Reshaping a three-helix minibinder against a bacterial cytotoxin

Our target is a bacterial cytotoxin, or possibly one domain of it: MVLNKYKLNLPHAVRNLIQKLHPDIKRKIRAALEMILENPTIGKALKEELEGLWSFRVGKFRIIYRVSGNKTLDIIAIGPRMNIYRETFYLVKKEN

Our starting binder has 69 residues: SGPSVAALPFVRLMARLFLSPEPRAIRAARQFLDMIGEDARDAEDPRERREMERIRRFLRRRVRRLAAQ

Co-folded model of the target and the binder:
Amino acid sequence: MVLNKYKLNLPHAVRNLIQKLHPDIKRKIRAALEMILENPTIGKALKEELEGLWSFRVGKFRIIYRVSGNKTLDIIAIGPRMNIYRETFYLVKKEN
Amino acid sequence: SGPSVAALPFVRLMARLFLSPEPRAIRAARQFLDMIGEDARDAEDPRERREMERIRRFLRRRVRRLAAQ
Repeated sequence: MVLNKYKLNLPHAVRNLIQKLHPDIKRKIRAALEMILENPTIGKALKEELEGLWSFRVGKFRIIYRVSGNKTLDIIAIGPRMNIYRETFYLVKKEN
Repeated sequence: SGPSVAALPFVRLMARLFLSPEPRAIRAARQFLDMIGEDARDAEDPRERREMERIRRFLRRRVRRLAAQ
């Protein structure tokens, strides 16, 4: 029995989002979650004001997650990378 | 509509820069710009690549302006 794998904390909203995705990307996201559970450091650790968060890219999507000390992987969000960039751009542009 | 949940950490980071461009926030924003650049280089769709490059250039200019205040 393997006892050192991380426990996945997948909020209901994220689980529902995954279930609604096209089957091809759904399979890729599920595979990525398994990879992160085996080794959470395969993602990119975010820095400074974002410290504590990690990002892992799956095609056009990003998985944002946190690694907790009790070997728990908290999935914060999954979404298209372009939405992240566009929404950030619109905020900055609106400010001008 | 409001930002997606996946965008919230980055949107909040940029909003913080507008209020107080502290070194930690500036450095995190630079990492975010690097992420955009990496994704643009990997993009298969030329329209998405050009859009990411445009967004990155715009955000970099704004971050530099805020950092100079």

The site centers on a target helix carrying Ile84, Tyr85, Thr88, Phe89 and Val92. Nearby, the target offers a loop with Glu48, Glu49 and Leu50, and a basic cluster of Arg57, Arg62 and Arg81. Every complex here is modeled, and every binding outcome is a prediction drawn from those models. We build each mutant on the best design so far, the incumbent, and compare the two.

We begin with M14I, A15P, R27I and D39A. The binder's Met14 rests on target Thr88 and Val92, Ala15 grazes target Leu91, and Arg27 pairs with target Glu48. Its Asp39 bridges to all three clustered arginines and hydrogen-bonds to target Tyr85. Introducing these mutations is predicted to lower binding sharply. The new side chains all reach the target, but the salt bridges from positions 27 and 39 vanish, and proline may distort helix 1. We cannot divide the blame.

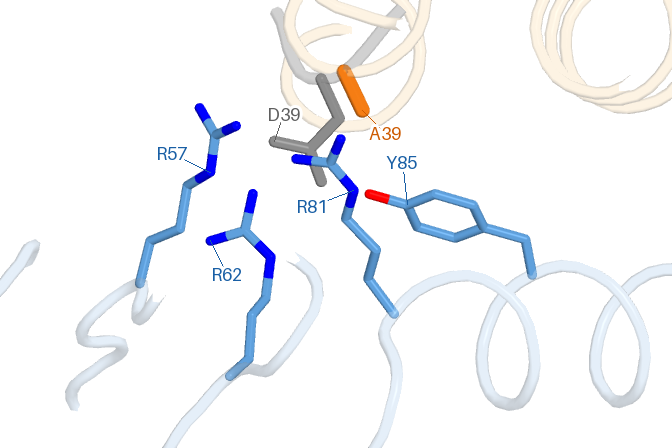
D39A, with the old side chain gray, the new one orange, and target Arg57, Arg62, Arg81 and Tyr85 blue. These views use one predicted model apiece and draw its polar contacts as dashes; the discussion ignores those that don't recur across predictions.

R54D reverses a charge in binder helix 3, where Arg54 brushes target Phe89. The predicted bottom line: binding essentially unaffected. Aspartate makes no lasting contact, suggesting a peripheral position.

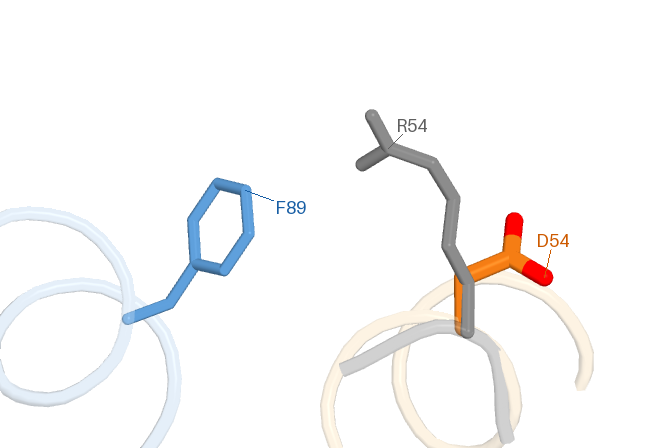
R54D beside target Phe89.

V5A trims a helix 1 valine that sits against target Ala77. Probably, by this prediction, it leaves the binder holding on more tightly, and the mutant becomes the incumbent. Alanine only skims Ala77, and binder Asp39 loses its bridge to target Arg81, so contacts don't explain the gain. Perhaps the helix prefers a residue without valine's beta branch.

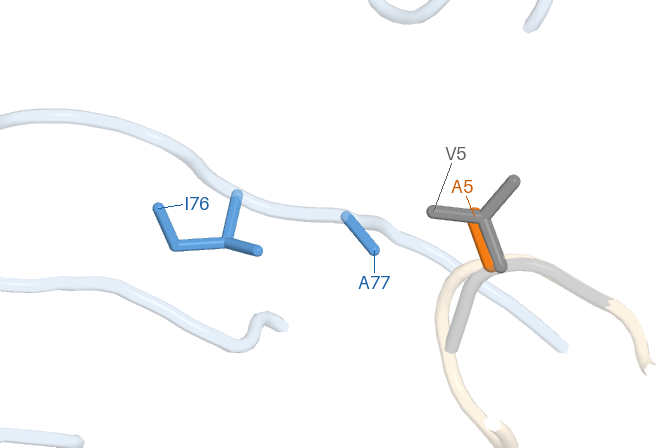
V5A beside target Ile76 and Ala77.

Now take A6V, L8R, P9I and F18V, all in helix 1. Ala6 touches target Ile84, Pro9 target Leu53, and Phe18 target Val92 and Glu95, while Leu8 has no stable partner. Introducing the set is expected to leave binding about intact, and the incumbent stays. Val6 reaches target Ala13, Val14, Leu17 and Ile78, but Arg8 and Ile9 are unengaged and Val18 keeps only Val92. Gains and losses may cancel.

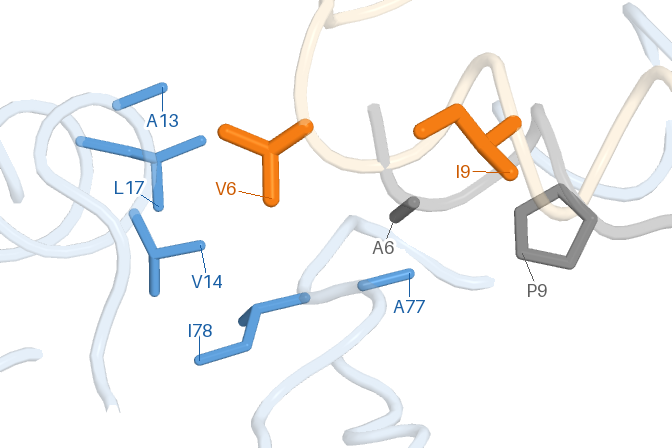
A6V and P9I with target Ala13, Val14, Leu17, Ala77 and Ile78, the old binder overlaid on the new pose.

A7L enlarges a helix 1 alanine lying against target Ile84 and Glu87. The computed bottom line: improved binding, so we carry it forward. Leucine spans target Ile78, Gly79, Asn83 and Ile84. Binder Pro3 now meets target Leu17, and Ala6 shifts onto target Val14 and Leu17, so the benefit may come from reseating the start of the helix.

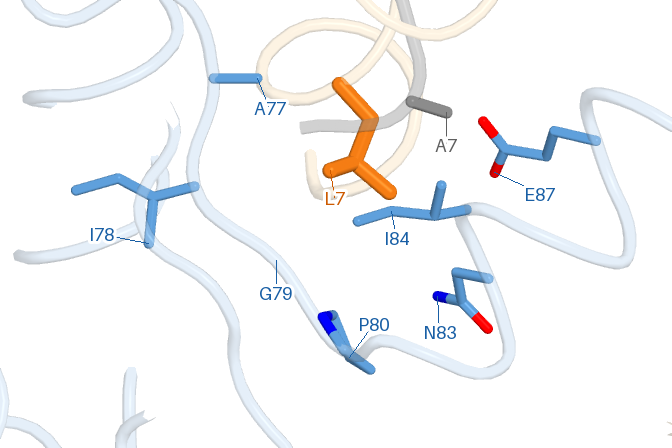
A7L with target Ala77, Ile78, Gly79, Pro80, Asn83, Ile84 and Glu87, the old binder overlaid on the new pose.

R54K keeps the positive charge where the binder's arginine grazes target Phe89. In the model, it probably leaves binding about as tight, and we keep the incumbent. Lysine finds no steady partner, so charge here seems to matter little.

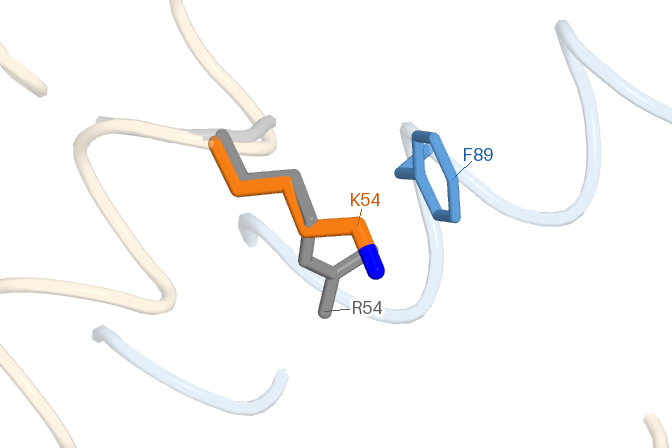
R54K beside target Phe89.

Next come A6V, L7A, M14A and L19R. Binder Ala6 touches target Val14 and Leu17 and shares a backbone hydrogen bond with Ile78, while Leu7 covers the patch we just saw. Binder Met14 now meets target Leu50 and Thr88, and Leu19 meets target Glu95. Introducing them is predicted to lower binding. Val6 adds target Ala13 but loses the backbone bond, both alanines make only faint contact, and Arg19 stays on Glu95. The lost bond could matter, though nothing isolates it.

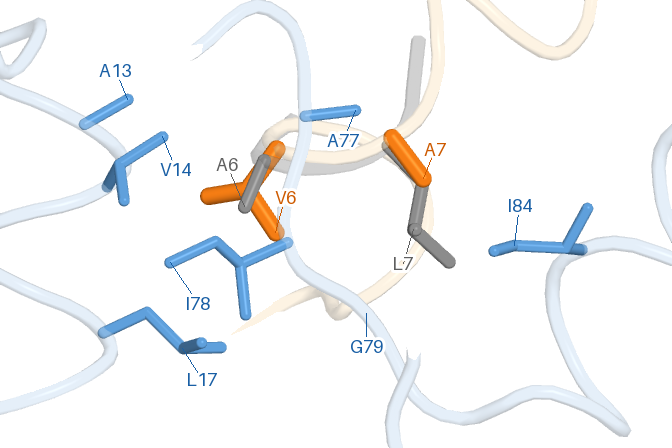
A6V and L7A with target Ala13, Val14, Leu17, Ala77, Ile78, Gly79 and Ile84.

F18Y adds a hydroxyl to the binder ring now resting on target Thr88 and Val92. The predicted bottom line: much poorer binding. Tyrosine keeps Val92 and trades Thr88 for Glu95, while the start of helix 1 loses contacts with target Val14 and Leu17. The hydroxyl may be hard to accommodate, nudging the whole helix.

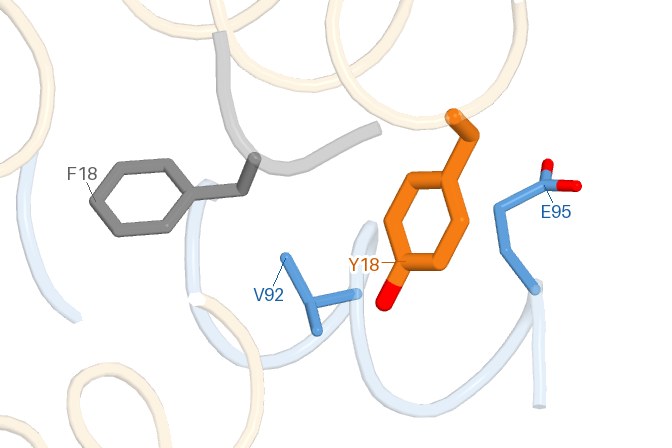
F18Y with target Val92 and Glu95, the old binder overlaid on the new pose.

A6V, A28L, E48D and E51P involve all three helices. Binder Ala6 sits as before, and Ala28 touches target Glu49 and Leu50. The binder's Glu48 and Glu51 lean on target Met82, with Glu51 also bridging to target Arg86. Probably, the prediction says, this mutant binds less tightly. Val6 again lacks the backbone bond, Leu28 meets target Lys47 and Leu50, and Asp48 and Pro51 scarcely reach Met82. The lost salt bridge and a proline within helix 3 are also plausible costs.

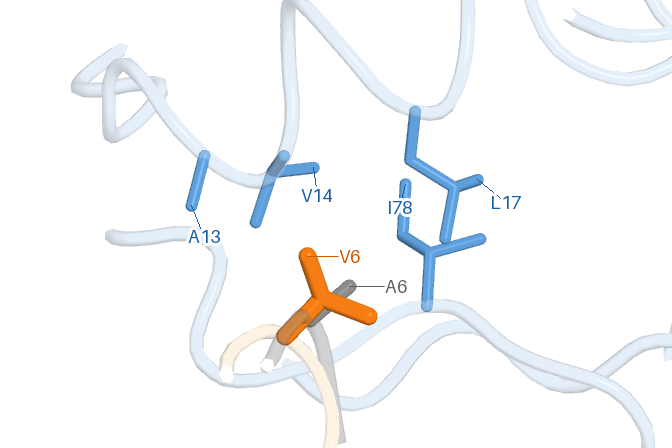
A6V with target Ala13, Val14, Leu17 and Ile78.

V11R puts a charge where binder Val11 nestles against target Glu87 and Leu91. Introducing it is expected to lower binding. Arginine forms no salt bridge with Glu87, merely brushing it, and lets go of Leu91. Compact nonpolar packing seems more useful here.

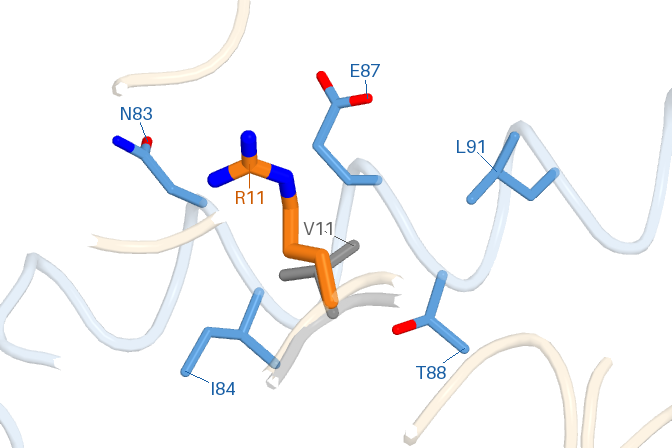
V11R with target Asn83, Ile84, Glu87, Thr88 and Leu91.

A5Y places a ring where binder Ala5 now skims target Ala13. The modeled bottom line: binding about unchanged, so alanine stays. Tyrosine also just skims Ala13, which suggests that small size was not the reason for the earlier gain here.

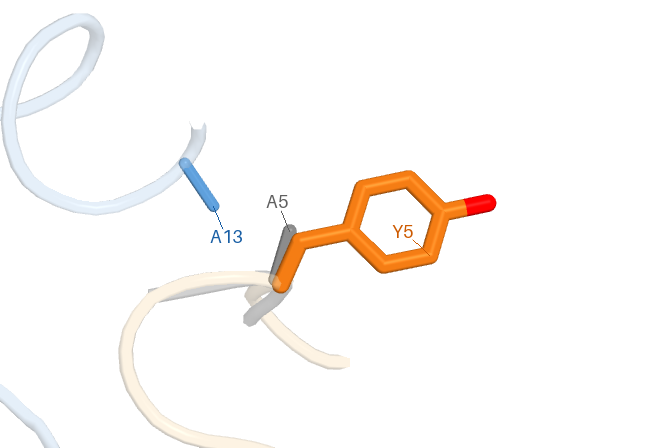
A5Y beside target Ala13.

R54A removes most of the binder side chain that brushes target Phe89. This probably leaves predicted binding about as tight, and the incumbent holds. Alanine makes no stable contact, again suggesting that the arginine contributes little.

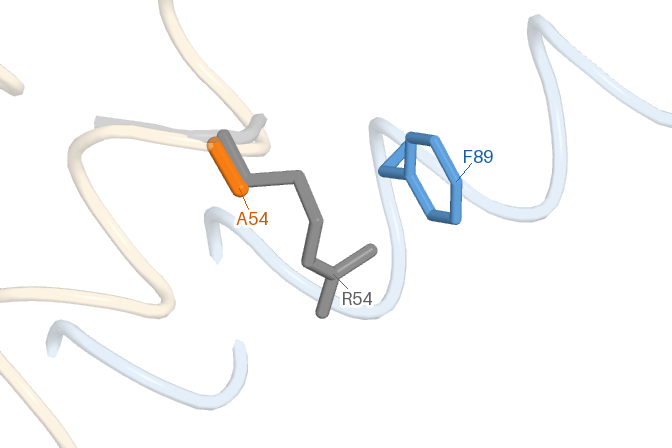
R54A beside target Phe89.

Consider L7A, M14A, L19Q and D42N. Binder Leu7 covers target Ile78, Gly79, Asn83 and Ile84, and Met14 touches target Leu50 and Thr88. Binder Leu19 meets target Glu95, and Asp42 bridges to target Arg57. Introducing these is predicted to raise binding, making this mutant the incumbent. Both alanines touch only lightly, Gln19 keeps Glu95, Asn42 disengages, and binder Val11 gains target Ile84. Those contacts hardly explain the result. L7A and M14A also appeared in a losing mutant, so their companions evidently matter, but we cannot credit any one mutation.

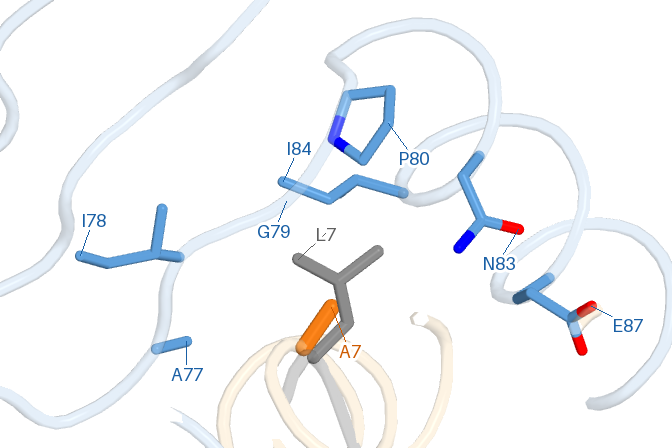
L7A with target Ala77, Ile78, Gly79, Pro80, Asn83, Ile84 and Glu87.

R12F replaces a helix 1 arginine that grazes target Leu91. The computed bottom line: binding largely unaffected, and we keep arginine. Phenylalanine settles on Leu91, but binder Phe10 leaves target Leu53 and binder Arg24 loses its bridge to target Glu48, perhaps offsetting the gain.

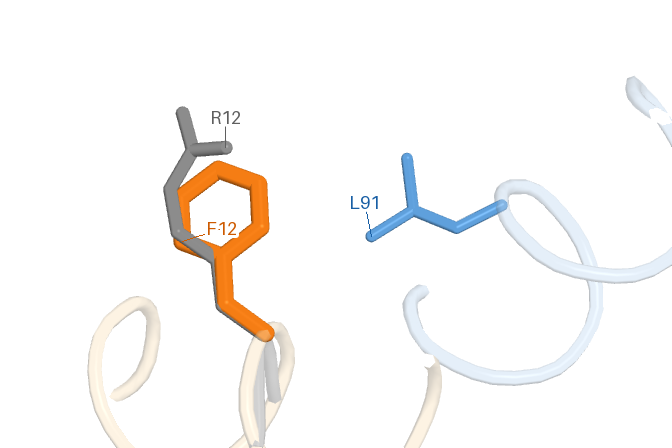
R12F beside target Leu91.

R62T shortens the binder's own Arg62, in helix 3, which lightly touches target Val92 and Asn96. Probably, going by the model, it leaves binding weaker. Threonine does rest on Val92 and hydrogen-bond to Asn96, but binder Pro3 and Ala6 leave the target's Val14 and Leu17 patch. That distant loss may outweigh the local gain.

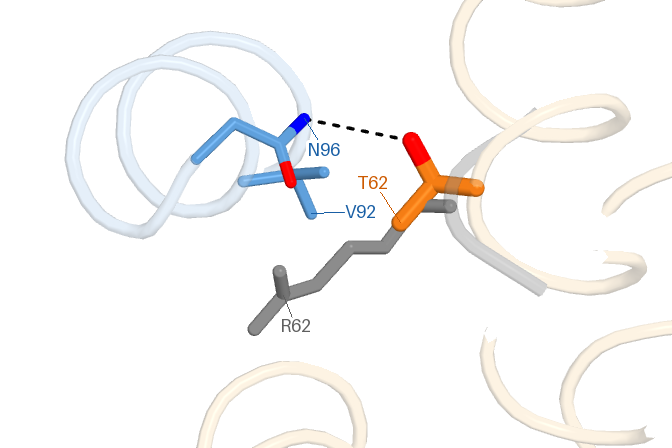
R62T beside target Val92 and Asn96.

I36L moves a branch in the helix 2 side chain lying on target Tyr85. Introducing it is expected to leave binding roughly intact, so isoleucine stays. Leucine lies on the same ring, which apparently accepts either shape.

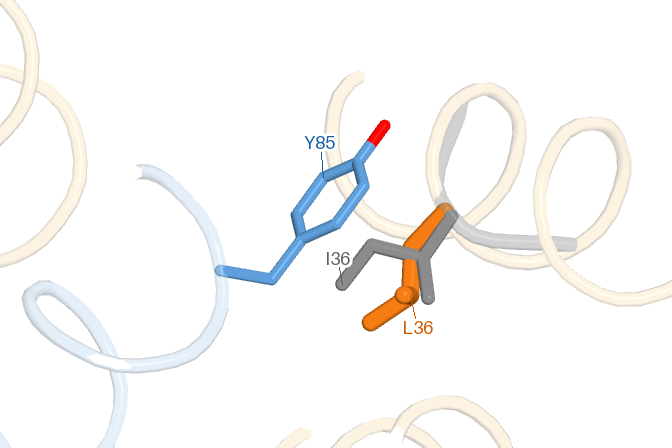
I36L beside target Tyr85.

R62V changes the binder arginine at the edge of target Val92 and Asn96. Probably, the prediction says, the mutant binds about as tightly, and the incumbent remains. Valine contacts Val92, and although binder Pro3 leaves target Leu17, Ala6 holds its place. That may be what separates it from threonine.

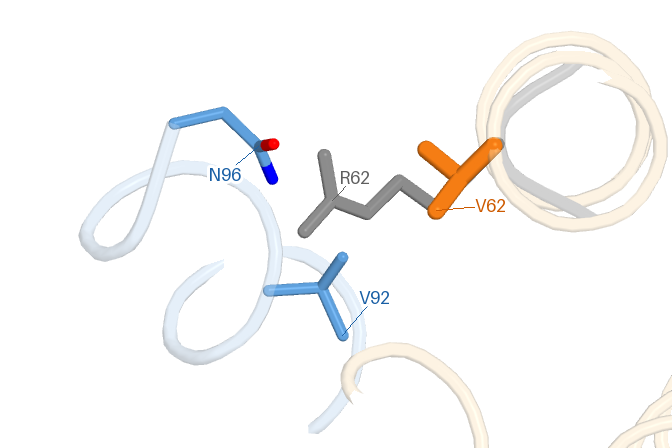
R62V beside target Val92 and Asn96.

Our best design therefore carries V5A, M14A, L19Q and D42N, with position 7 back at alanine, and is predicted to bind far better than the start. Here is its sequence: SGPSAAALPFVRLAARLFQSPEPRAIRAARQFLDMIGEDARNAEDPRERREMERIRRFLRRRVRRLAAQ

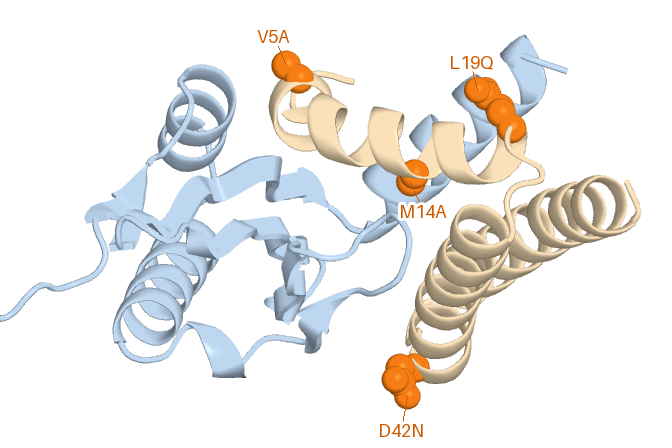
The final complex, with the target pale blue, the binder pale orange, and side chains that differ from the start as orange spheres.

So what does this target want? The predictions favor a nonpolar core: binder Phe10 against target Leu46, Leu50, Leu53, Ile64 and Ile84, with binder Phe32, Ile36, Met52, Ile55, Phe58 and Leu59 along the helix bearing target Tyr85. Of those, only position 36 was varied, and it accepts leucine. They also favor compact, nonpolar Val11 and hydroxyl-free Phe18 on the binder, and a small Ala6 beside target Val14 and Leu17, backbone-bonded to target Ile78.

Around that core, the favored model matches charges: binder Asp39 with target Arg62 and Arg81, binder Arg24 and Arg27 with target Glu48, and binder Glu51 with target Arg86, though none was tested alone. Binder position 54 tolerates varied chemistry, position 12 accepts phenylalanine, and position 5 takes alanine or tyrosine. The predictions argue against Tyr18, Arg11 and Thr62 in the binder and, less certainly, against mid-helix prolines or removing the charge at position 39. They also favor checking the whole interface after each mutation, because a new local contact can come with a loss far away.